The starting design is a nanobody (VHH) of 123 residues, set against a bacterial polymerase beta nucleotidyltransferase domain-containing protein, of which the sequence here may be a single domain.

Target: MSLENRYKKILLDIINKKIPNCKVYLFGSRARQDHKSGSDFDLAIEAEKEISLLDILAIQNEIEETNIPVFVDIVDLKTASDLLKEEVKNEGILWQN

Starting design: EVQLLESGGGEVQPGGSLRLSCAASGFTVSDSKMSWYRQAPGKQREWVSVIFPDGSTMYAESVKGRFTISRDNAKNTLYLQMSSLRAEDTAVYYCVRMARYGGGSFRGRRGYWGQGTLVTVKP

The two are predicted to dock like this:
């Protein structure tokens, strides 16, 4: 299993613990495949309702405790800007439905 | 207040060595995921290396075998030992505490960053 696939599993496990039944998209440079090995992971979460700030912070705190060496950006797709929503629509890779 | 103060940059010939230091205050380096990033003129910033709280380390492929990240917990200081320097290593080097932000819709750089120290590898 590739290192990126291991990180994907770790990240999805953390997200699912706090936000069950959500879609998760990879976007940004990793989704476009114009990234370097040290590029951020950019993740958009689509849930039934707006994700609370406390849940975002809890997810980010748990990510910090992992051995993932790069930054992981978490955004709530429901509250994201129209530009970000369009980026995810056009370039996003569905990690979890 | 979190502060990160880099030092040790300068001019060096190809094949030379430098040691960068990052004096930290406002937090404990050994409790944090700490990293070095660099940014060459006209380029995007690039991850270089990380040291985790448990002491394990990882490196970008471009620097593996030439750079060593370390820390001195008594001095609360992060280091980057650079050897076999090449022209492509020319950049401003940043000490970074990788920490969460409050905010879910934010794109861009997170964490606490120093002001940087310039390393120039002369041809």
């Amino acid at each position: 299993m590739s290192l990126e696939n291991r990180y994907k599993k770790i990240l999805l496990d953390i997200i699912n613990k706090k936000i069950p039944n959500c879609k998760v998209y990879l976007f940004g440079s990793r989704a476009r495949q114009d990234h370097k090995s040290g590029s951020d992971f950019d993740l958009a979460i689509e849930a039934e309702k707006e994700i609370s700030l406390l849940d975002i912070l809890a997810i980010q705190n748990e990510i910090e405790e992992t051995n993932i060496p790069v930054f992981v950006d978490i955004v709530d797709l429901k509250t994201a800007s129209d530009l970000l929503k369009e980026e995810v629509k056009n370039e996003g890779i569905l990690w979890q439905n | 207040e979190v502060q990160l103060l880099e030092s040790g940059g300068g001019e060096v010939q190809p094949g030379g060595s430098l040691r960068l230091s990052c004096a930290a205050s406002g937090f404990t380096v050994s409790d944090s995921k700490m990293s070095w990033y660099r940014q060459a003129p006209g380029k995007q910033r690039e991850w270089v290396s990380v040291i985790f709280p448990d002491g394990s380390t990882m490196y970008a492929e471009s620097v593996k075998g030439r750079f060593t990240i370390s820390r001195d917990n008594a001095k609360n200081t992060l280091y980057l030992q650079m050897s076999s320097l090449r022209a492509e290593d020319t950049a401003v080097y940043y000490c970074v505490r990788m920490a969460r932000y409050g905010g879910g819709s934010f794109r861009g750089r997170r964490g606490y960053w120093g002001q940087g120290t310039l390393v120039t590898v002369k041809p």

Residues are numbered sequentially along each chain, not by an antibody scheme. All structures and binding outcomes are predicted rather than measured.

The binder gathers around a target loop that presents Pro69, Val70 and Phe71. Binder Trp47, Val50, Phe52 and Met58 surround the proline, while Tyr37, Val96, Met98 and Arg110 meet the phenylalanine. Beside this nonpolar patch, binder Lys33 hydrogen bonds to the target backbone at Glu64, Thr66 and Ile68, and Arg110 forms a salt bridge with target Asp73.

## Variant 1: F52N+M98L

With F52N+M98L, predicted binding suffers greatly. In the starting design, binder Phe52 covers target Asn67, Ile68 and Pro69, and Met98 lies against target Val70 and Phe71. The variant cannot be placed reliably, so its contacts are unknown. A small amide may cover the loop poorly, or a branched leucine may fit less well than methionine.

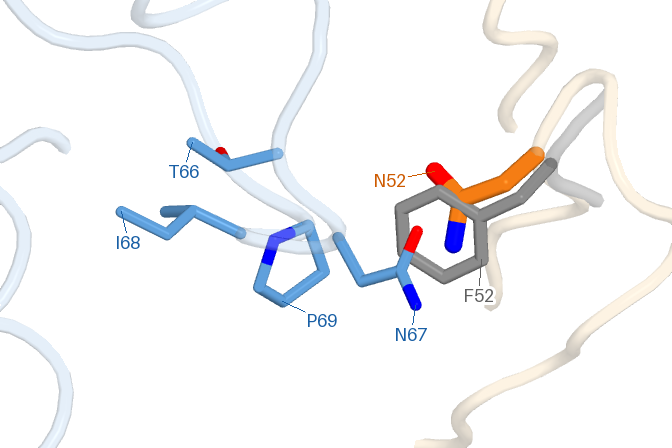
F52N is shown with the old side chain in gray, the new one in orange and target Thr66, Asn67, Ile68 and Pro69 in blue. Each close-up shows one of several predicted models, with close polar atoms joined by dashes; the text counts only contacts that most of the models share.

## Variant 2: F52I+S105I

When F52I+S105I is introduced into the running best, still the starting design, modelled binding declines. Binder Ile52 retains target Asn67 but loses Ile68 and Pro69, while Ile105 reaches target Leu57. The binder shifts, loosening its Trp47 from Pro69 and its Val96 from Phe71. Poorer coverage of the loop seems to outweigh a new salt bridge between binder Arg100 and target Asp73.

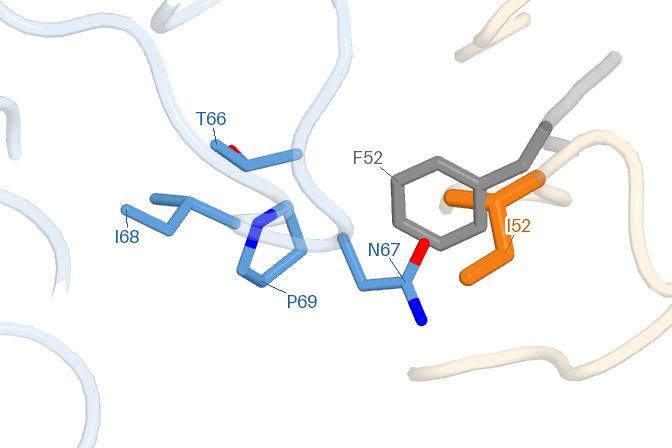
F52I is shown beside target Asn67, Ile68 and Pro69.

## Variant 3: M98R+S105I

The M98R+S105I variant is predicted to bind better and becomes the running best. Binder Arg98 keeps methionine's contact with target Phe71, gives up Val70, and adds a salt bridge to Glu64 and a hydrogen bond to the Pro69 backbone. Ile105 only grazes target Leu53.

The binder resettles, sacrificing some contact with Ile68 and Pro69, while its Lys33 and Arg45 form salt bridges with target Glu64 and Asp40, respectively. Arginine's long stem and charged tip plausibly suit an aromatic ring beside an acid, although this pair does not isolate it.

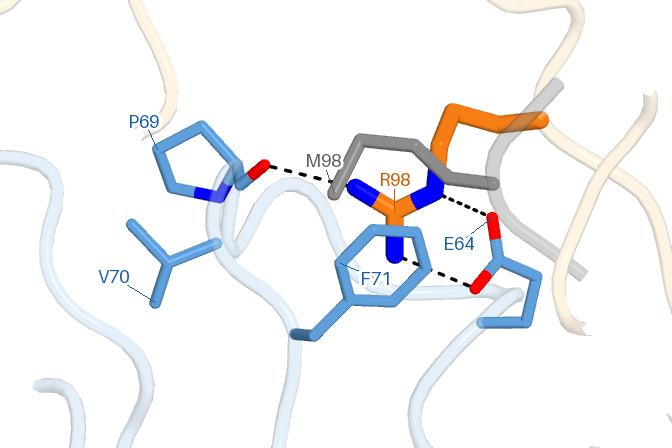
M98R appears among target Glu64, Pro69, Val70 and Phe71.

## Variant 4: R100Q+Y101F

For R100Q+Y101F, computed binding suffers. The salt bridge from binder Arg100 to target Glu65 becomes a hydrogen bond from neutral glutamine. Binder Tyr101 rests on target Leu57 and bonds through its backbone to Asn61, whereas Phe101 merely brushes Asn61. Either weakening could account for the decline.

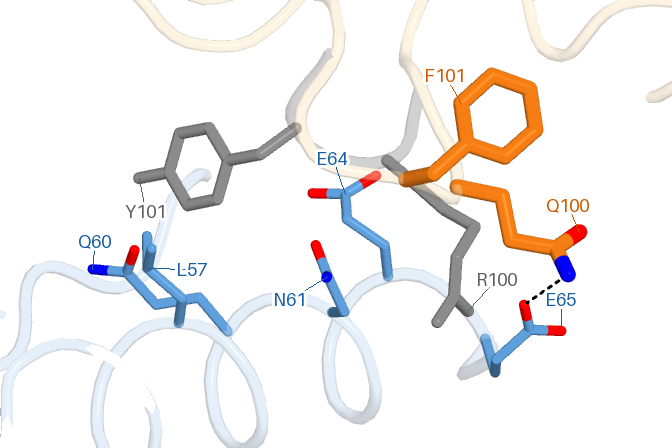
R100Q+Y101F is shown with target Leu57, Asn61 and Glu65.

## Variant 5: S56D+A99V

When S56D+A99V is introduced into the running best, predicted binding improves, and both mutations are carried forward. Binder position 56 has no stable target contact before or after, and Val99, like alanine, only skims target Glu64. The contacts do not explain the gain.

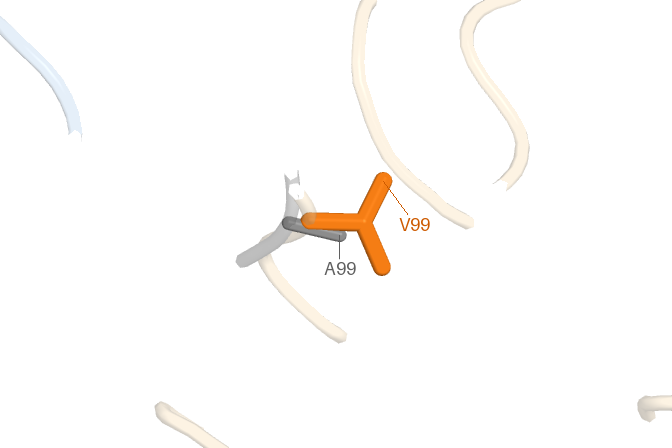
A99V is shown with no target residue near enough to draw.

## Variant 6: I105S+F106P

The I105S+F106P variant is expected to bind about as well and is not retained. Neither position in the binder's third hypervariable loop, CDR3, holds the target in either design. The tolerated return to serine suggests that Ile105 contributes little, pointing to Arg98 as the useful part of variant 3.

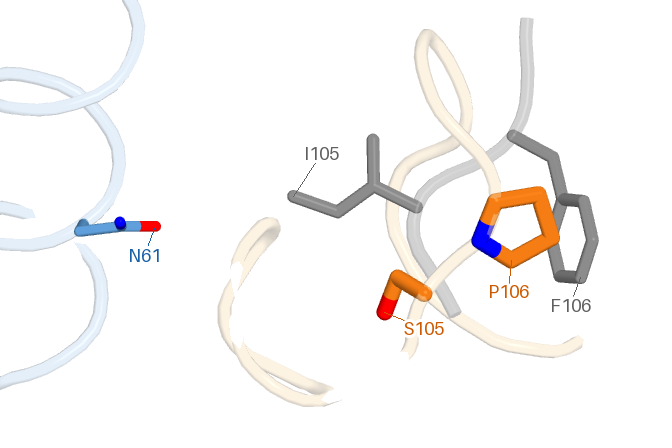
I105S+F106P is shown near target Asn61.

## Variant 7: F106L+G108P

With F106L+G108P, modelled binding is essentially unaffected, and the running best stands. Neither binder position engages the target before or after mutation. A new hydrogen bond from binder Arg100 to the backbone of target Asn61 brings no evident benefit.

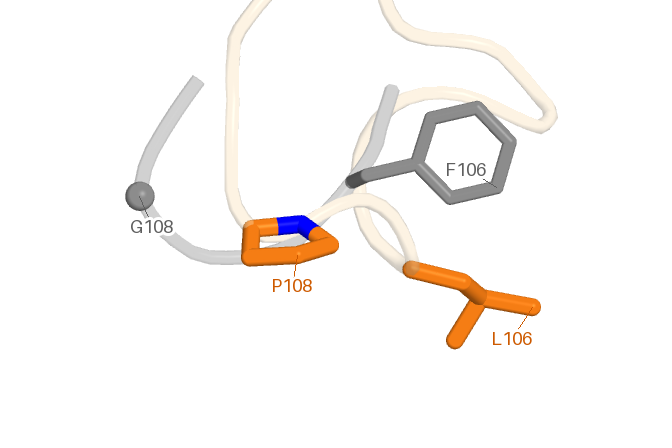
F106L+G108P is shown with the old binder overlaid on the new pose and no target residue in range.

## Variant 8: R98F

When R98F is introduced into the running best, predicted binding declines sharply, and no dependable pose emerges. Phenylalanine can reproduce neither the salt bridge from binder Arg98 to target Glu64 nor its hydrogen bond to the Pro69 backbone. This single mutation shows that the position matters, and suggests that offering target Phe71 an aromatic partner is no substitute.

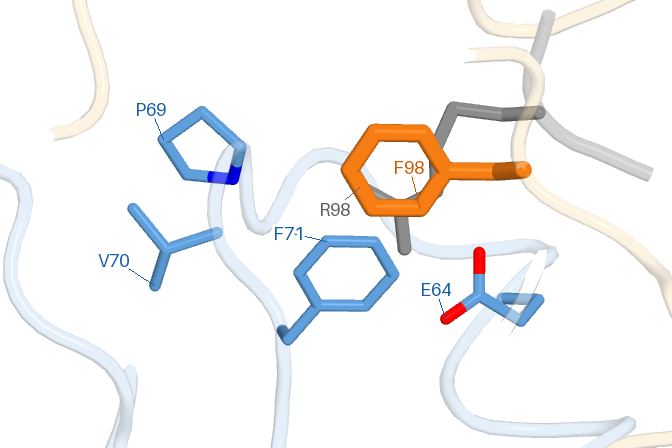
R98F is shown with target Glu64, Pro69, Val70 and Phe71.

## Variant 9: V50I

The V50I variant is computed to bind better and becomes the running best. Binder Val50 by now scarcely reaches target Pro69, whereas Ile50 sits against its ring. Isoleucine preserves valine's branching and adds a carbon, which probably fills a small nonpolar gap.

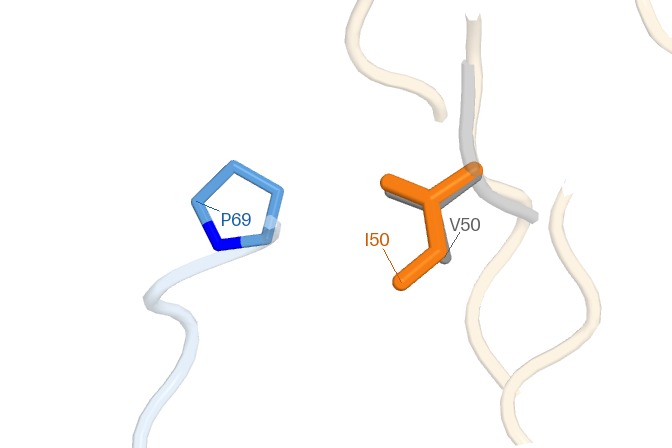
V50I appears next to target Pro69.

## Variant 10: S30R+F106P

For S30R+F106P, predicted binding is about the same, and neither mutation is kept. Both binder positions lack lasting target contacts in either form. Elsewhere, binder Lys33 loses its bond to the target Thr66 backbone and Ile50 its contact with Pro69. That these losses carry no clear cost tempers the gap-filling explanation for V50I.

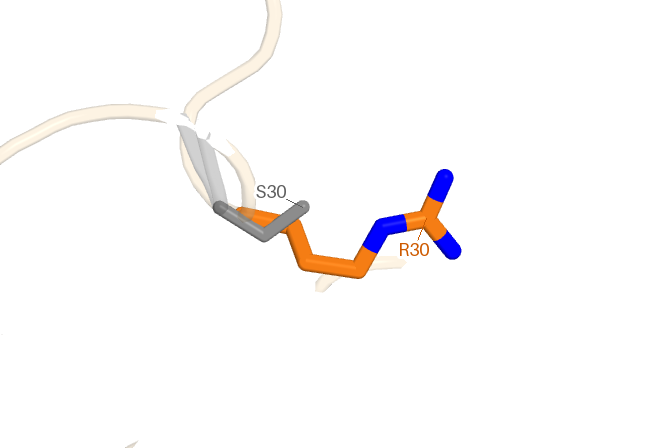
S30R is shown without any target residue close enough to include.

## Variant 11: I105L+R107K

When I105L+R107K is introduced, modelled binding holds steady and the running best is unchanged. Both exchanges are conservative, and neither binder position makes persistent contact before or after, consistent with this stretch of CDR3 lying outside the interface.

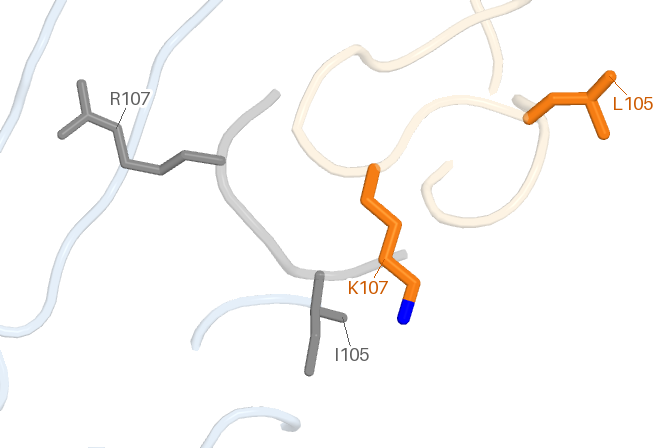
I105L+R107K is shown with the old binder superposed on the new pose and no target residue nearby.

## Variant 12: R110T

The R110T variant is predicted to bind worse. Binder Arg110 lies along target Phe71, hydrogen bonds to the Val72 backbone and pairs with Asp73. Threonine preserves only the Phe71 contact, so the loss probably reflects the reach and charge needed to engage this target strand.

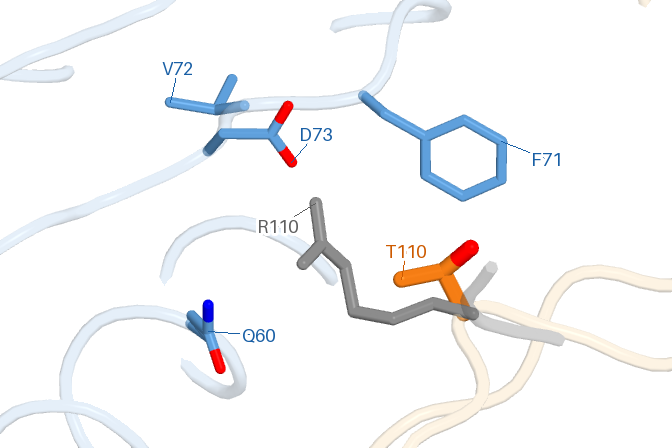
R110T is shown beside target Phe71, Val72 and Asp73.

## Variant 13: R98V+R100S

With R98V+R100S, computed binding suffers severely, and the variant has no trustworthy placement. Binder Arg98 and Arg100 pair with Glu64 and Glu65 on the target helix. Short, neutral replacements cannot form these salt bridges, a likely cause of the decline, though each mutation's share is unknown.

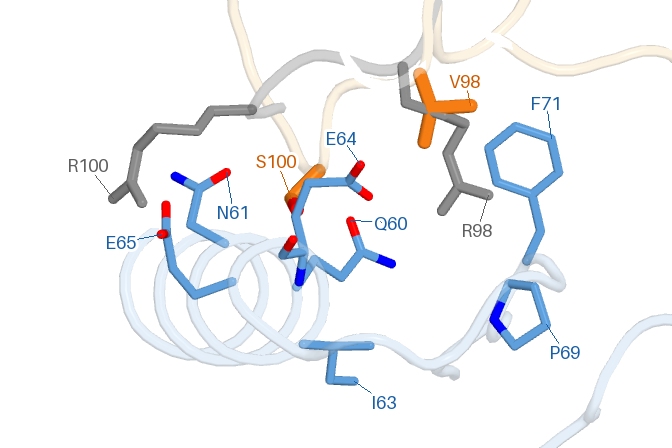
R98V+R100S is laid onto the earlier design's pose, near target Glu64, Glu65, Pro69 and Phe71.

## Variant 14: R100Q+R110K

When R100Q+R110K is introduced into the running best, predicted binding falls steeply. Binder Lys110 retains arginine's kinds of contact. Gln100 abandons target Asn61 and Glu65 for Ile63, Glu64 and Phe71, also bonding to the Val70 and Val72 backbone. Binder Tyr101 loses its bond to Asn61, and Arg98 fits less closely against Glu64. The new contacts apparently fail to compensate for a disturbed hold on the helix, though the size of the loss is not fully explained.

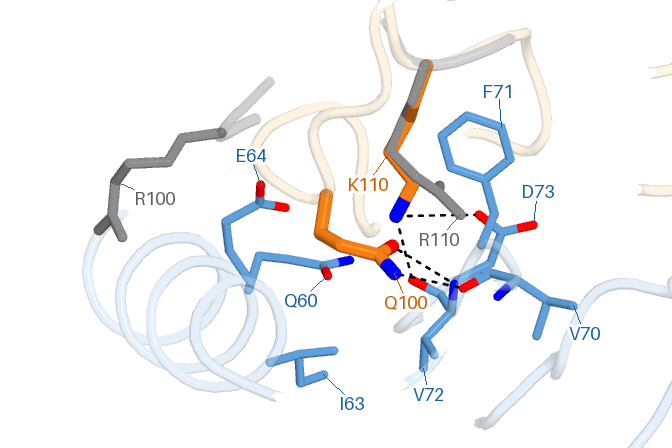
R100Q+R110K is shown near target Glu64, Phe71, Val72 and Asp73, with the old binder overlaid on the new pose.

## Variant 15: F52Y+R100L

The F52Y+R100L variant is expected to bind worse. Binder Tyr52 stays against target Asn67 and adds a hydrogen bond to its backbone. Leu100 touches target Gln60 and Asn61 but cannot pair with Glu65, and neighboring binder Tyr101 loses its hold on the helix. Those losses are the likelier cause, but the effect of Tyr52 alone is unresolved.

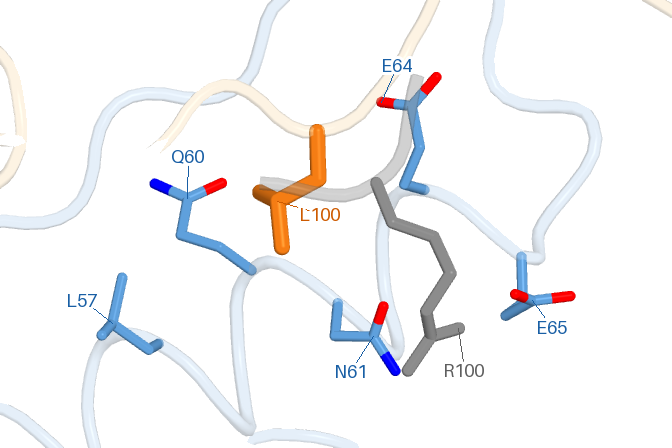
R100L is shown with target Gln60, Asn61 and Glu65.

## Variant 16: M58N

For M58N, modelled binding suffers. Binder Met58 lies against target Pro69, which the shorter, polar asparagine hardly reaches. Binder Lys33 also loses its bond to target Thr66, and Tyr101 leaves target Gln60, which gains a bond from Arg110. The result suggests that the proline is better served by a longer, nonpolar neighbor.

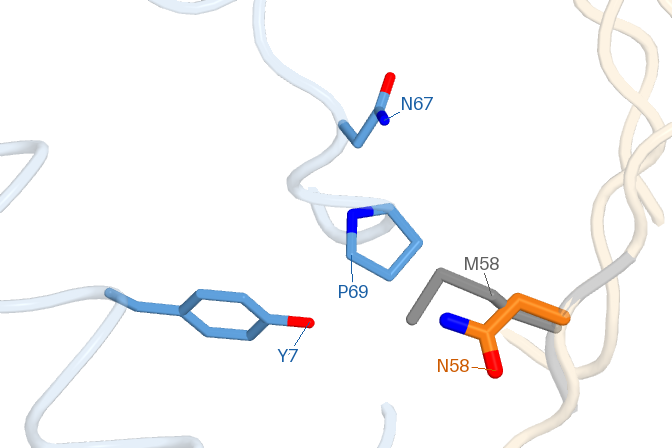
M58N appears near target Tyr7, Asn67 and Pro69.

## Variant 17: R100I+Y101F

When R100I+Y101F is introduced into the running best, predicted binding declines greatly. Both new binder residues contact target Asn61, but Ile100 lacks the salt bridge to Glu65, and Phe101 loses the Gln60 contact and the backbone hydrogen bond to Asn61. Nonpolar contact seems a poor replacement on this polar helix face.

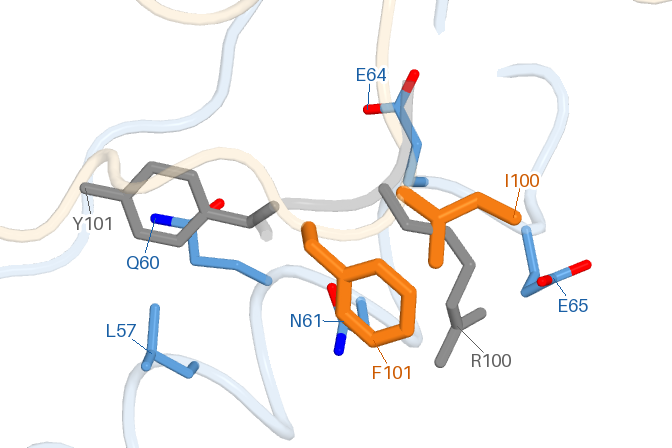
R100I+Y101F is shown alongside target Gln60, Asn61 and Glu65.

## Variant 18: R98L+R107Y

The R98L+R107Y variant is computed to bind far worse. Binder position 107 remains unengaged, while Leu98 meets target Val70 and Phe71 as the original methionine does, without arginine's polar bonds. The pose moves, and binder Lys33 and Arg45 lose their salt bridges, although Arg110 gains one with target Asp40. This partial reversal of variant 3 suggests that Arg98 helps set the binder's orientation.

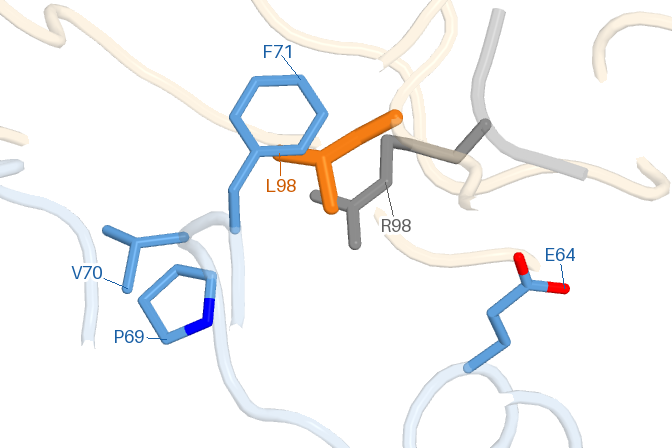
R98L is shown among target Glu64, Pro69, Val70 and Phe71.

## The resulting design and what the target favors

The best design overall is variant 9, which carries V50I+S56D+M98R+A99V+S105I. It is predicted to bind far better than the starting design, with a confidently modelled interface.

Final design: EVQLLESGGGEVQPGGSLRLSCAASGFTVSDSKMSWYRQAPGKQREWVSIIFPDGDTMYAESVKGRFTISRDNAKNTLYLQMSSLRAEDTAVYYCVRRVRYGGGIFRGRRGYWGQGTLVTVKP

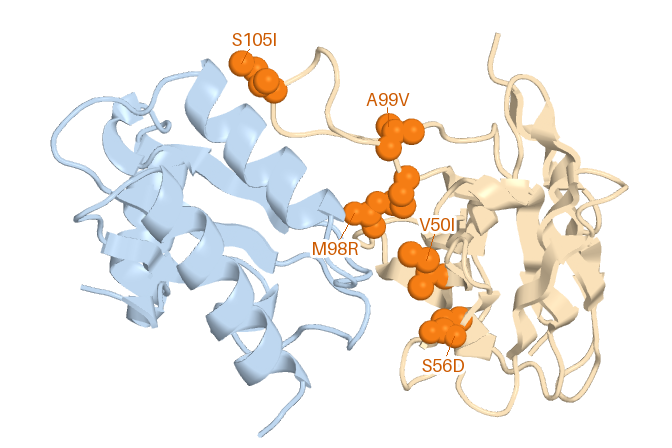
The final complex is shown with the target in pale blue, the binder in pale orange and side chains that differ from the start as orange spheres.

The predictions favor a binder that covers target Pro69 and Phe71 with nonpolar surface and meets the surrounding acids with long, positive side chains. Arginine is preferred at binder position 98 for target Glu64 and the Pro69 backbone, at 110 for Asp73 and the Val72 backbone, and at 100 for Glu65. Single mutations support the first two, while the case for Arg100, and for Tyr101 beside it, rests on paired changes. Along the target loop, the favored binder residues are isoleucine at 50, methionine at 58 and, less certainly, phenylalanine at 52.

Other contacts come from binder residues that no variant tests. Lys33 pairs with target Glu64, Arg45 with Asp40 and Glu46 with Lys36, while framework Tyr37, Trp47 and Trp113 enclose the nonpolar patch. Binder positions 30 and 105 to 108 appear to tolerate change with little to gain. The predictions disfavor small polar residues at the positions covering the proline and, most of all, neutral replacements for the interface arginines of CDR3, even when those replacements still touch the target.